Substitutions in an antibody Fv directed at IraM

The target is the anti-adapter protein IraM from Phytobacter massiliensis, or possibly one domain of it. The site spans strands, loops and a helical stretch, mixing hydrophobic side chains with charges of both signs.

Target sequence: MQLEVLQNLVCPQTKCGFALAISANNFKLIFCYEGPYFLQPGDTLCTAQFGLVVNGKISSLAIIHIFPHSIAFWSLLRDKLACPGNREPFSGECALFHMCQLEICPWIGKSK

Starting Fv: VH: EVQLQQSGAELVKPGASVKLSCTASGFIFTSYIFHWVKQRPEQGLEWIGRIAPRRGSTKYDPKFQGKATITADTSSNSAYLQLSSLTSEDTAVYYCSRYSSDGVLEYWGQGTLVTVSA VL: DIQMTQSPSSLSASLGGKVTITCKASQDDTEIDAWYQHKPGKGPRLLIHYASKLAPGIPSRFSGSGSGRDYSFSISNLEPEDIATYYCLQDLYELTFGGGTKLEIK

Structure prediction before any mutation:
């Protein structure tokens, strides 16, 4: 089943991502995953026996868990995750940049 | 501040095409999905489709397949709606909108009036 | 495909009064995400999200409720600036709007 990422949330403390993805028939899932990069709106996902395929290529991302979508759960995740880029407004400046555990910020695209 | 600035009103003839623009500022354009919405006189709001600019992927309401083409240009932070083979039923105000990270459509453009007249 | 039936299509009410608008989804367990106010010459304005939560800066005289297929939206203590068309919205990724309710205040 192929899905398209519509939103993403970042947990800098655990380096996990939460991607809200939708299938062609409008079925929605929330993927909790980890790996060397974060998914972005417009990325495509496909599961295969040898791993997660992202944008047509085998990826190093690992699925931790898959949740059914709910607005309440997505809102809870946004409120509990400490990354400023998960919230509005975000202008691309982060006061926590030097204290963040991520090597590269997915919202700004800068390395430390 | 988040802004979506739409192009000006259009007066066009039946059978022609028109391309409307929505230019974004105050946020990272490629981090969001954009929607186009049609508002006809006396008929309310209809979803046309969406685009994710980072990869250019789109989804359309079936009623607008073949009528609408949604594109984006990441170098100009702009999303576009092209309408083809215009008829009087295409006379409407067209809005672009961006959802917030909370999953609501909080940010809307001011709308573009398209008038199709012989 | 989800359809939203919004009632009534128009309302006339007095200043300081209360109105209630309803939306019914064609499928159960559909998440009604939002209620919008729309005035000519402006983009729609978000009033309520998650069926019942006020958007930032929206007065508490606006309220929403509902679950499953049946949702309602109310404005109490009507003010002149409440003259507008109101829409419910389902599914923020493949948007389904209600037909709208025009509110006039006598």
């Amino acid at each position: 089943m192929q899905l398209e990422v519509l939103q993403n949330l970042v947990c800098p403390q655990t380096k996990c991502g939460f991607a809200l993805a939708i299938s062609a028939n409008n079925f929605k899932l929330i993927f909790c995953y980890e790996g060397p990069y974060f998914l972005q709106p417009g990325d495509t996902l496909c599961t295969a026996q040898f791993g997660l395929v992202v944008n047509g290529k085998i990826s190093s991302l690992a699925i931790i868990h898959i949740f059914p979508h709910s607005i309440a759960f997505w809102s809870l995740l946004r409120d509990k995750l400490a990354c400023p880029g998960n919230r509005e407004p975000f202008s691309g400046e982060c006061a926590l940049f030097h204290m963040c555990q991520l090597e590269i910020c997915p919202w700004i695209g800068k390395s430390k | 501040e988040v802004q979506l600035q739409q192009s000006g009103a259009e007066l066009v003839k039946p059978g022609a095409s028109v391309k409307l623009s929505c230019t974004a500022s105050g946020f990272i354009f490629t981090s969001y999905i954009f929607h186009w919405v049609k508002q006809r006189p006396e008929q309310g709001l209809e979803w046309i489709g969406r685009i994710a600019p980072r990869r250019g992927s789109t989804k359309y309401d079936p009623k607008f397949q073949g009528k609408a083409t949604i594109t984006a240009d990441t170098s100009s932070n702009s999303a576009y709606l092209q309408l083809s083979s215009l008829t009087s039923e295409d006379t409407a105000v067209y809005y672009c909108s961006r959802y917030s990270s909370d999953g609501v459509l909080e940010y809307w453009g001011q709308g573009t009036l398209v008038t199709v007249s012989a | 495909d989800i359809q939203m039936t919004q009632s009534p299509s128009s309302l006339s009410a007095s200043l300081g009064g209360k109105v209630t608008i309803t939306c019914k989804a064609s499928q159960d367990d559909t998440e009604i995400d939002a209620w919008y106010q729309h005035k000519p010459g402006k983009g729609p304005r978000l009033l309520i999200h998650y069926a019942s939560k006020l958007a930032p800066g929206i007065p508490s005289r606006f309220s929403g409720s509902g679950s499953g297929r049946d949702y309602s939206f109310s404005i109490s203590n009507l003010e002149p600036e409440d003259i507008a068309t109101y829409y419910c919205l389902q599914d923020l990724y493949e948007l389904t709007f209600g037909g709208g309710t025009k509110l006039e205040i006598k």

HC and LC mark the binder's heavy and light chains, each numbered sequentially as shown. Every structure and effect on binding here comes from computational prediction, and none is measured.

In the starting model, HC Arg50, Arg54 and Arg98 form salt bridges with target Glu4, Asp43 and Glu88, respectively, and HC Asp102 pairs with target Arg78. Target Leu6, Ile71 and Trp107 provide hydrophobic packing. Each variant is made from the baseline, the best design so far, and compared with it.

The predicted effect of tyrosine in place of HC Ser57, in CDR-H2, is detrimental. Serine hydrogen bonds to target Glu4, whereas tyrosine lies against target Gly42 and Thr44. The new packing apparently does not repay the loss of a short polar contact.

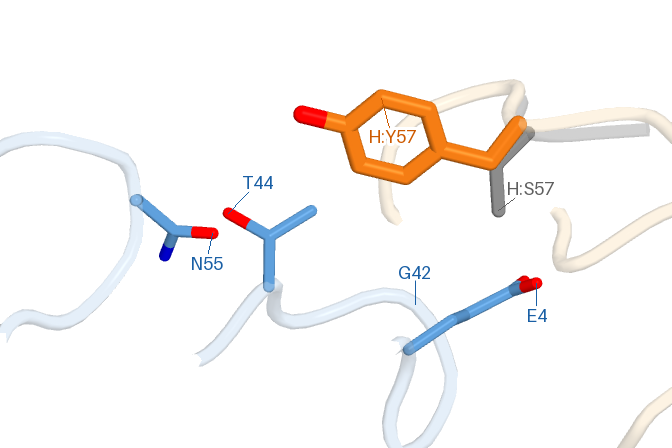
Tyrosine (orange) in place of HC Ser57 (gray), with target Glu4, Gly42, Thr44 and Asn55 (blue). Here and below, any dashes link polar atoms that lie close in one sampled model; the text goes by what most predictions agree on, which may be fewer bonds.

The modelled outcome for asparagine in place of HC Arg55, also in CDR-H2, is a wash. Arginine packs against target Gly42 and Asn55 and hydrogen bonds to the latter. Asparagine keeps the Gly42 contact and bonds to that residue's backbone instead, plausibly an even trade. The baseline keeps arginine.

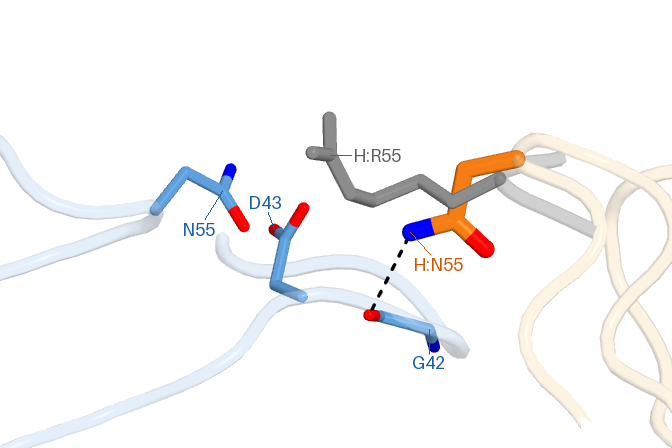
Asparagine in place of HC Arg55, with target Gly42, Asp43 and Asn55.

Leucine in place of HC Arg50, in CDR-H2, honestly looks like a large step backward in the prediction. Leucine cannot reproduce the salt bridge to target Glu4, and the complex has no reliable pose. That charge pair may well anchor the interface.

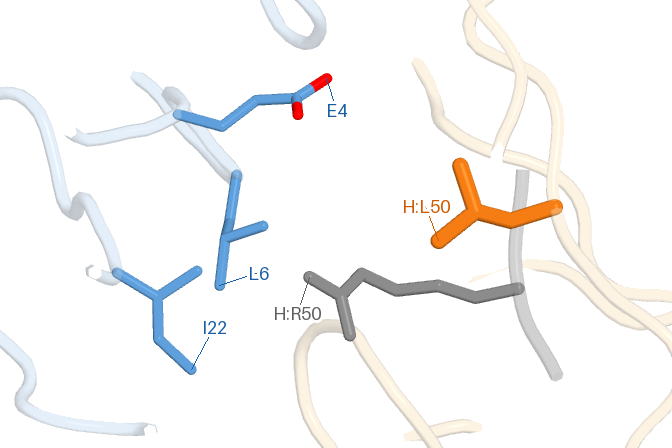
Leucine in place of HC Arg50, with target Glu4, Leu6 and Ile22.

Threonine in place of HC Arg50 is evaluated with phenylalanine in place of LC Tyr50, in CDR-L2, and the computed call is strongly unfavorable. Again the pose is uncertain. The variant removes both the charge that pairs with target Glu4 and the hydroxyl of a tyrosine that hydrogen bonds to target Ser75. Given the leucine result, losing arginine could be explanation enough, and phenylalanine's share is unknown.

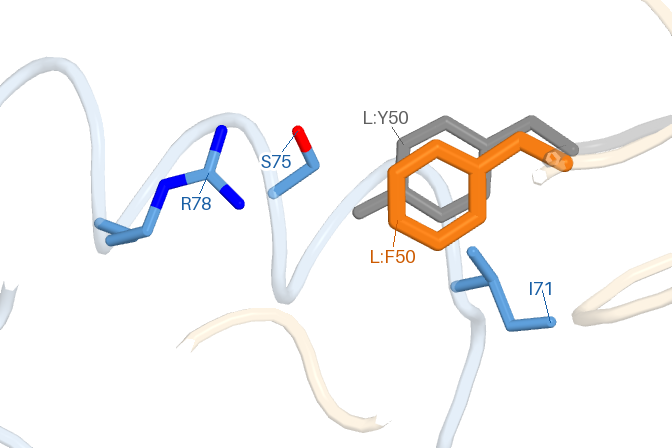
Phenylalanine in place of LC Tyr50, laid onto the earlier design's pose, with target Ile71, Ser75 and Arg78.

Versus the baseline, the variant with asparagine in place of LC Asp29 is predicted to be the stronger binder. Neither residue at this CDR-L1 position holds a steady contact with IraM. Elsewhere, HC Arg54 gains a hydrogen bond to the backbone of target Pro41, but no local contact explains the result. LC Asn29 enters the baseline.

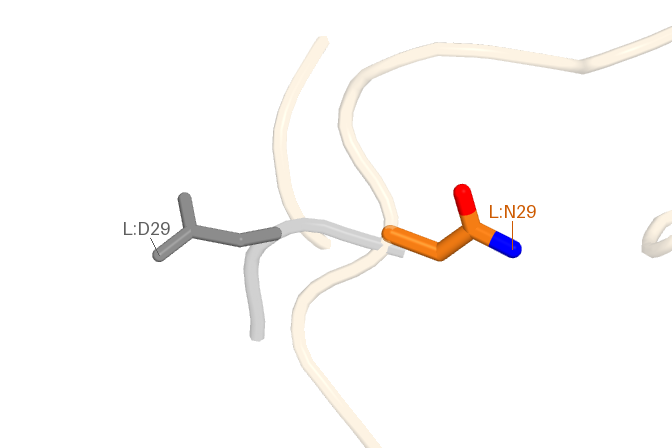
Asparagine in place of LC Asp29, with no target residue near enough to draw.

The modelled effect of glutamine in place of HC Tyr99, in CDR-H3, is detrimental. Tyrosine rests against target Gln7, while glutamine only grazes it and Leu6, suggesting that the broad ring fills this space better. The new bond to target Pro41 also disappears, and LC Lys53 comes near the like charge of target Arg78.

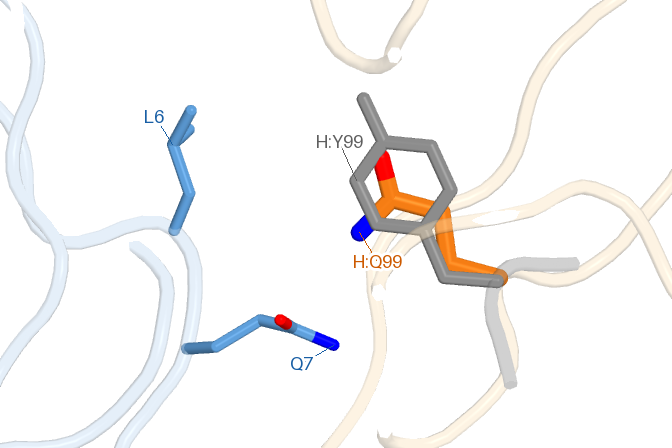
Glutamine in place of HC Tyr99, with target Leu6 and Gln7.

For glutamine in place of HC Ser101 with arginine in place of HC Tyr107, both in CDR-H3, the predicted outcome is a loss. Position 101 exchanges its contacts with target Arg87 and Glu88 for ones with Trp74 and Asn86. Arginine makes a salt bridge to target Glu88, where tyrosine packed, but LC Tyr93 loses packing with target Leu6 and a bond to Gln7. The cost cannot be assigned to either substitution.

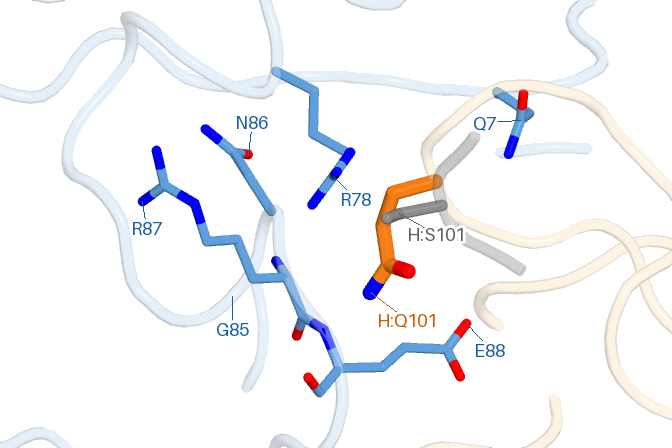
Glutamine in place of HC Ser101, with target Asn86, Arg87 and Glu88 among its neighbors.

Tyrosine in place of HC Ser57, now on the baseline carrying LC Asn29, looks like a large step backward in the model. This time the ring packs against target Glu4, but serine's hydrogen bond is again lost. Both attempts suggest that a bulky ring suits this position poorly.

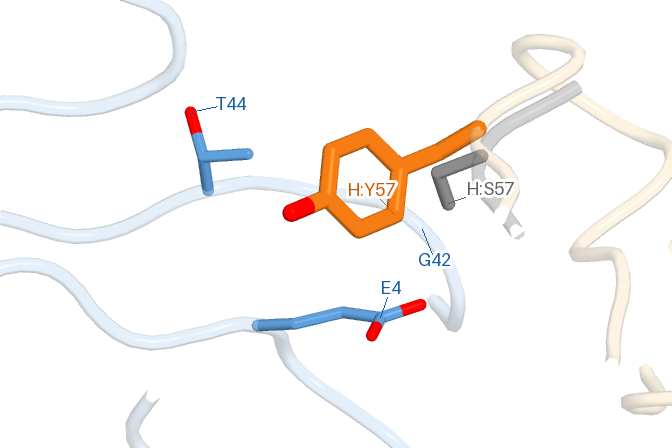
Tyrosine in place of HC Ser57, with target Glu4, Gly42 and Thr44.

Asparagine in place of HC Tyr107 is evaluated next, and the computed call is unfavorable. The shorter side chain hardly reaches target Glu88, against which tyrosine packs. That lost reach may be the cause, although contacts also rearrange elsewhere, including lost hydrogen bonds to target Pro41 and Ala24.

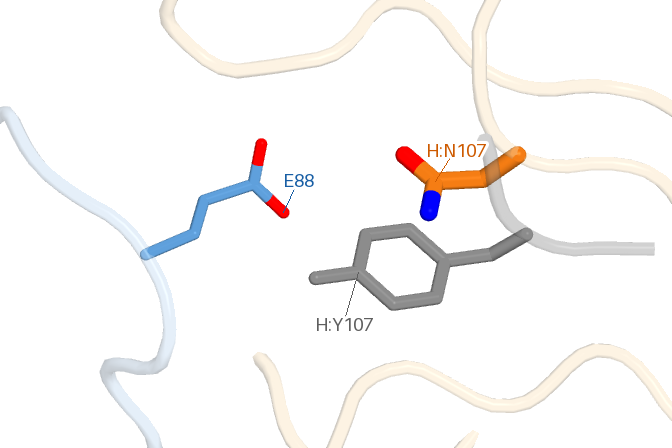
Asparagine in place of HC Tyr107, with target Glu88.

The variant with aspartate in place of HC Ser101 and phenylalanine in place of LC Tyr50 is expected to bind far more weakly than the baseline. No dependable pose emerges. Serine sits against target Glu88, so an acid here could be repelled. However, the tyrosine that packs against target Ile71 and Ser75 changes too, and the effects cannot be separated.

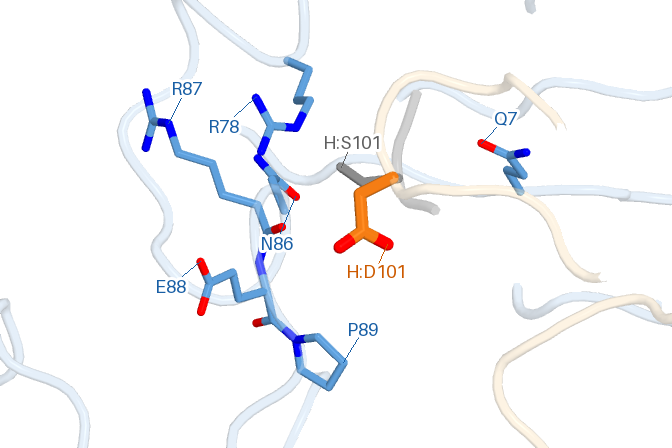
Aspartate in place of HC Ser101, with target residues including Arg78, Arg87 and Glu88.

The predicted effect of arginine in place of HC Ser101 is favorable. Arginine retains serine's packing against target Arg87 and Glu88 and its backbone hydrogen bond to Glu88. It also reaches target Asn86 and Trp107 and bonds to the backbone of Gly85. A long side chain tipped with hydrogen bond donors seems to add contacts without sacrificing the old ones. HC Arg101 is carried forward.

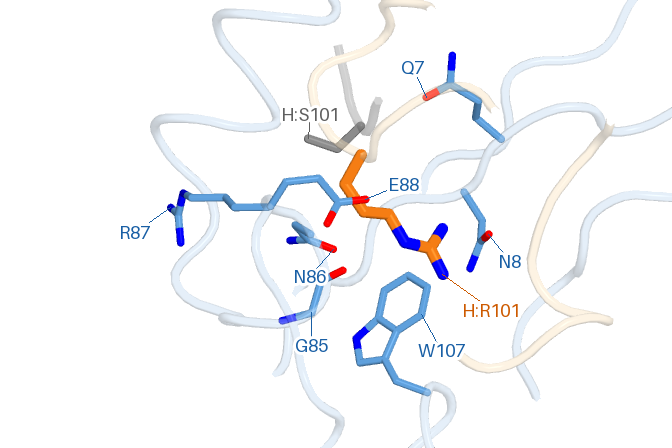
Arginine in place of HC Ser101, with target Gly85, Asn86, Arg87, Glu88 and Trp107.

The computed outcome for lysine in place of HC Arg54, in CDR-H2, with asparagine in place of HC Arg101 is a loss. Lysine still packs against target Gln40 but lacks the Asp43 salt bridge and Pro41 hydrogen bond. Asparagine contacts target Asn86 and Glu88 but gives up Gly85, Arg87 and Trp107. Either set of losses could be responsible.

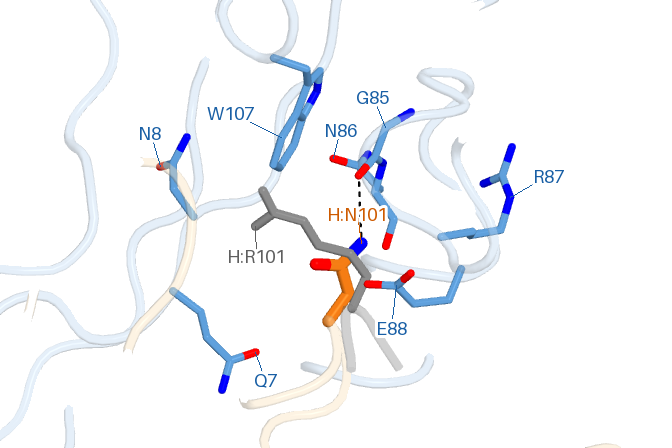
Asparagine in place of HC Arg101, with target Gly85, Asn86, Glu88 and Trp107.

Glycine in place of LC Leu92, in CDR-L3, looks like an improvement in predicted binding. Leucine has no steady target contact, and glycine only brushes target Ile22 and Asn26, but the pose shifts. HC Ile28 leaves target Ile108 and gains Phe90 and Ser91, while HC Ser31 meets target Trp107. HC Arg54 loses its salt bridge and HC Arg55 its packing against target Gly42. Glycine's small size or flexibility may let the Fv settle differently. LC Gly92 joins the baseline.

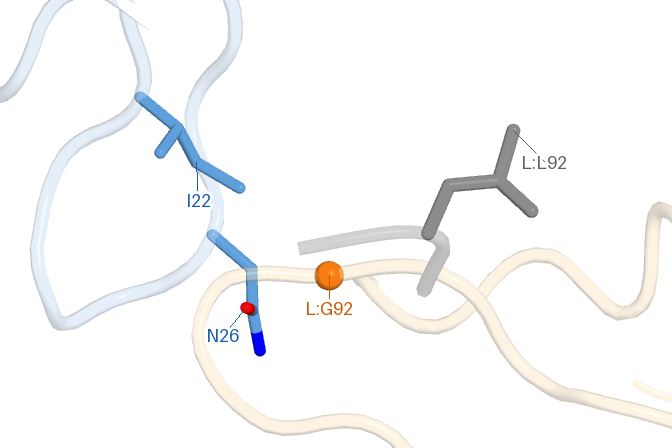
Glycine in place of LC Leu92, with the old binder laid onto the new pose beside target Ile22 and Asn26.

Alanine in place of HC Arg54 is evaluated, and the computed call is neutral. In this pose arginine only packs against target Gln40, which alanine also manages. HC Arg55 picks up a salt bridge to target Asp43, perhaps compensating. The baseline is unchanged.

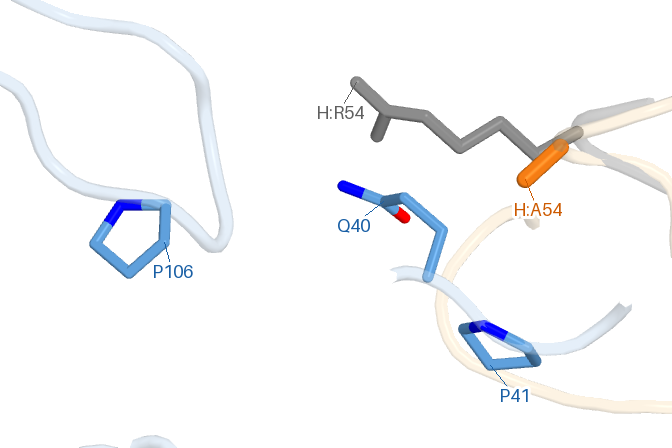
Alanine in place of HC Arg54, with target Gln40, Pro41 and Pro106.

Versus the baseline, the variant with lysine in place of HC Arg54 is predicted to bind about equally well. Packing against target Gln40 persists, and the position appears tolerant. This does not clear lysine in the earlier pair, where arginine still had a salt bridge to lose. Arginine stays.

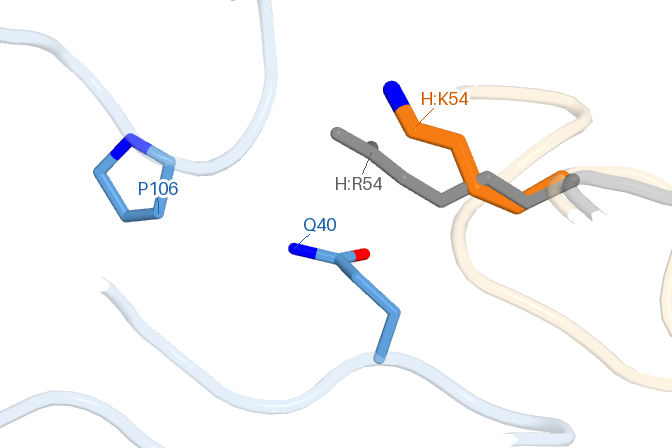
Lysine in place of HC Arg54, with target Gln40 and Pro106.

The modelled effect of threonine in place of HC Ser57 with alanine in place of HC Gly103, in CDR-H3, is favorable. Serine by now only skims target Glu4 and Gly42, whereas threonine packs against Gly42 and hydrogen bonds to its backbone. Glycine scarcely meets target Gln7, whereas alanine packs against Leu6. Nearby, HC Arg101 bonds to target Gln7 and HC Asp102 engages target Trp74. Each added methyl group may fill a small gap, but the credit belongs to the pair, and both are carried forward.

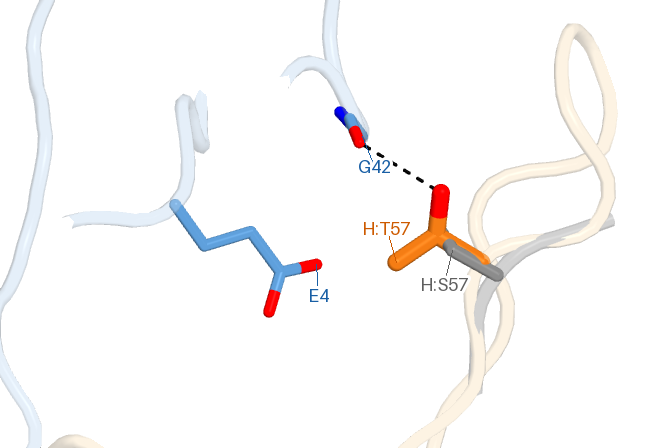
Threonine in place of HC Ser57, with target Glu4 and Gly42.

The predicted outcome for aspartate in place of HC Phe27, in CDR-H1, is a wash. Phenylalanine makes only glancing contact with target Phe90 and Ser91. Aspartate packs against target Pro89 and Phe90 and bonds to the latter's backbone, but it and HC Glu106 lie near target Glu88. Repulsion may cancel the added contacts, and phenylalanine stays.

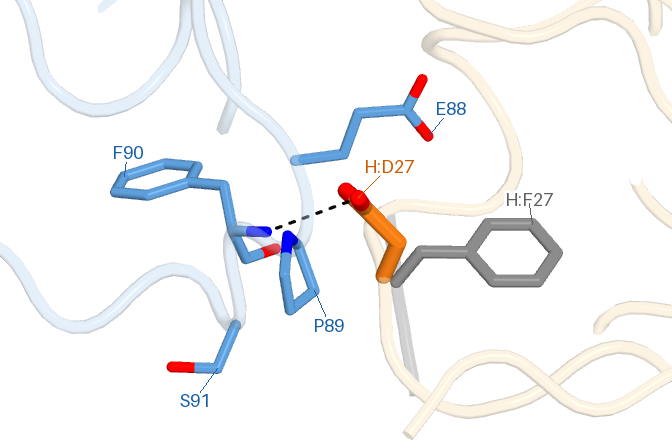
Aspartate in place of HC Phe27, with target Glu88, Pro89, Phe90 and Ser91.

Methionine in place of LC Tyr93, in CDR-L3, honestly looks like a wash in the model. Both residues pack along target Ile22, Ser23 and Ala24 and hydrogen bond through their backbone to Asn26, so the ring seems dispensable in this pose. The baseline keeps tyrosine.

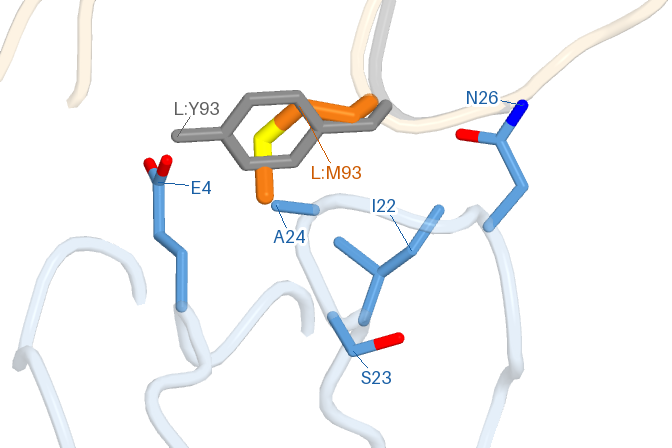
Methionine in place of LC Tyr93, with target Ile22, Ser23, Ala24 and Asn26.

The best design overall carries HC Thr57, Arg101 and Ala103 with LC Asn29 and Gly92. Its interface is modelled with confidence, and it is predicted to bind far better than the start.

Final Fv: VH: EVQLQQSGAELVKPGASVKLSCTASGFIFTSYIFHWVKQRPEQGLEWIGRIAPRRGTTKYDPKFQGKATITADTSSNSAYLQLSSLTSEDTAVYYCSRYSRDAVLEYWGQGTLVTVSA VL: DIQMTQSPSSLSASLGGKVTITCKASQDNTEIDAWYQHKPGKGPRLLIHYASKLAPGIPSRFSGSGSGRDYSFSISNLEPEDIATYYCLQDGYELTFGGGTKLEIK

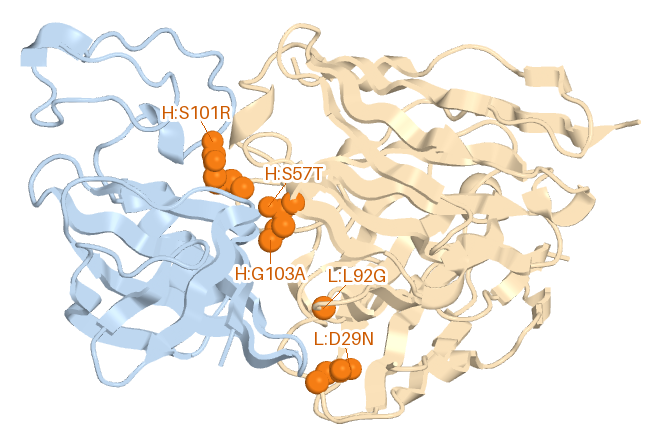
The final complex, with IraM pale blue, the Fv pale orange and side chains that differ from the start as orange spheres.

The predictions favor a binder that matches IraM's charges, with HC Arg50 against target Glu4, HC Arg98 against target Glu88 and HC Asp102 against target Arg78, though only the first pairing is probed by substitution. CDR-H3 carries much of the interface. It does best with an aromatic ring at HC 99 beside target Leu6 and Gln7, tyrosine at HC 107, and a long arginine at HC 101 reaching target Gly85 and Trp107.

Small side chains are favored elsewhere: threonine at HC 57 together with alanine at HC 103, and glycine at LC 92. Asparagine is preferred to aspartate at LC 29, for no clear structural reason. In the final pose, HC 54 and LC 93 tolerate the replacements tried, all of which preserve their packing. The predictions argue against removing HC Arg50, placing a bulky ring at HC 57, or trading the tyrosines at HC 99 and 107 for smaller amides. More tentatively, they discourage adding negative charge beside target Glu88.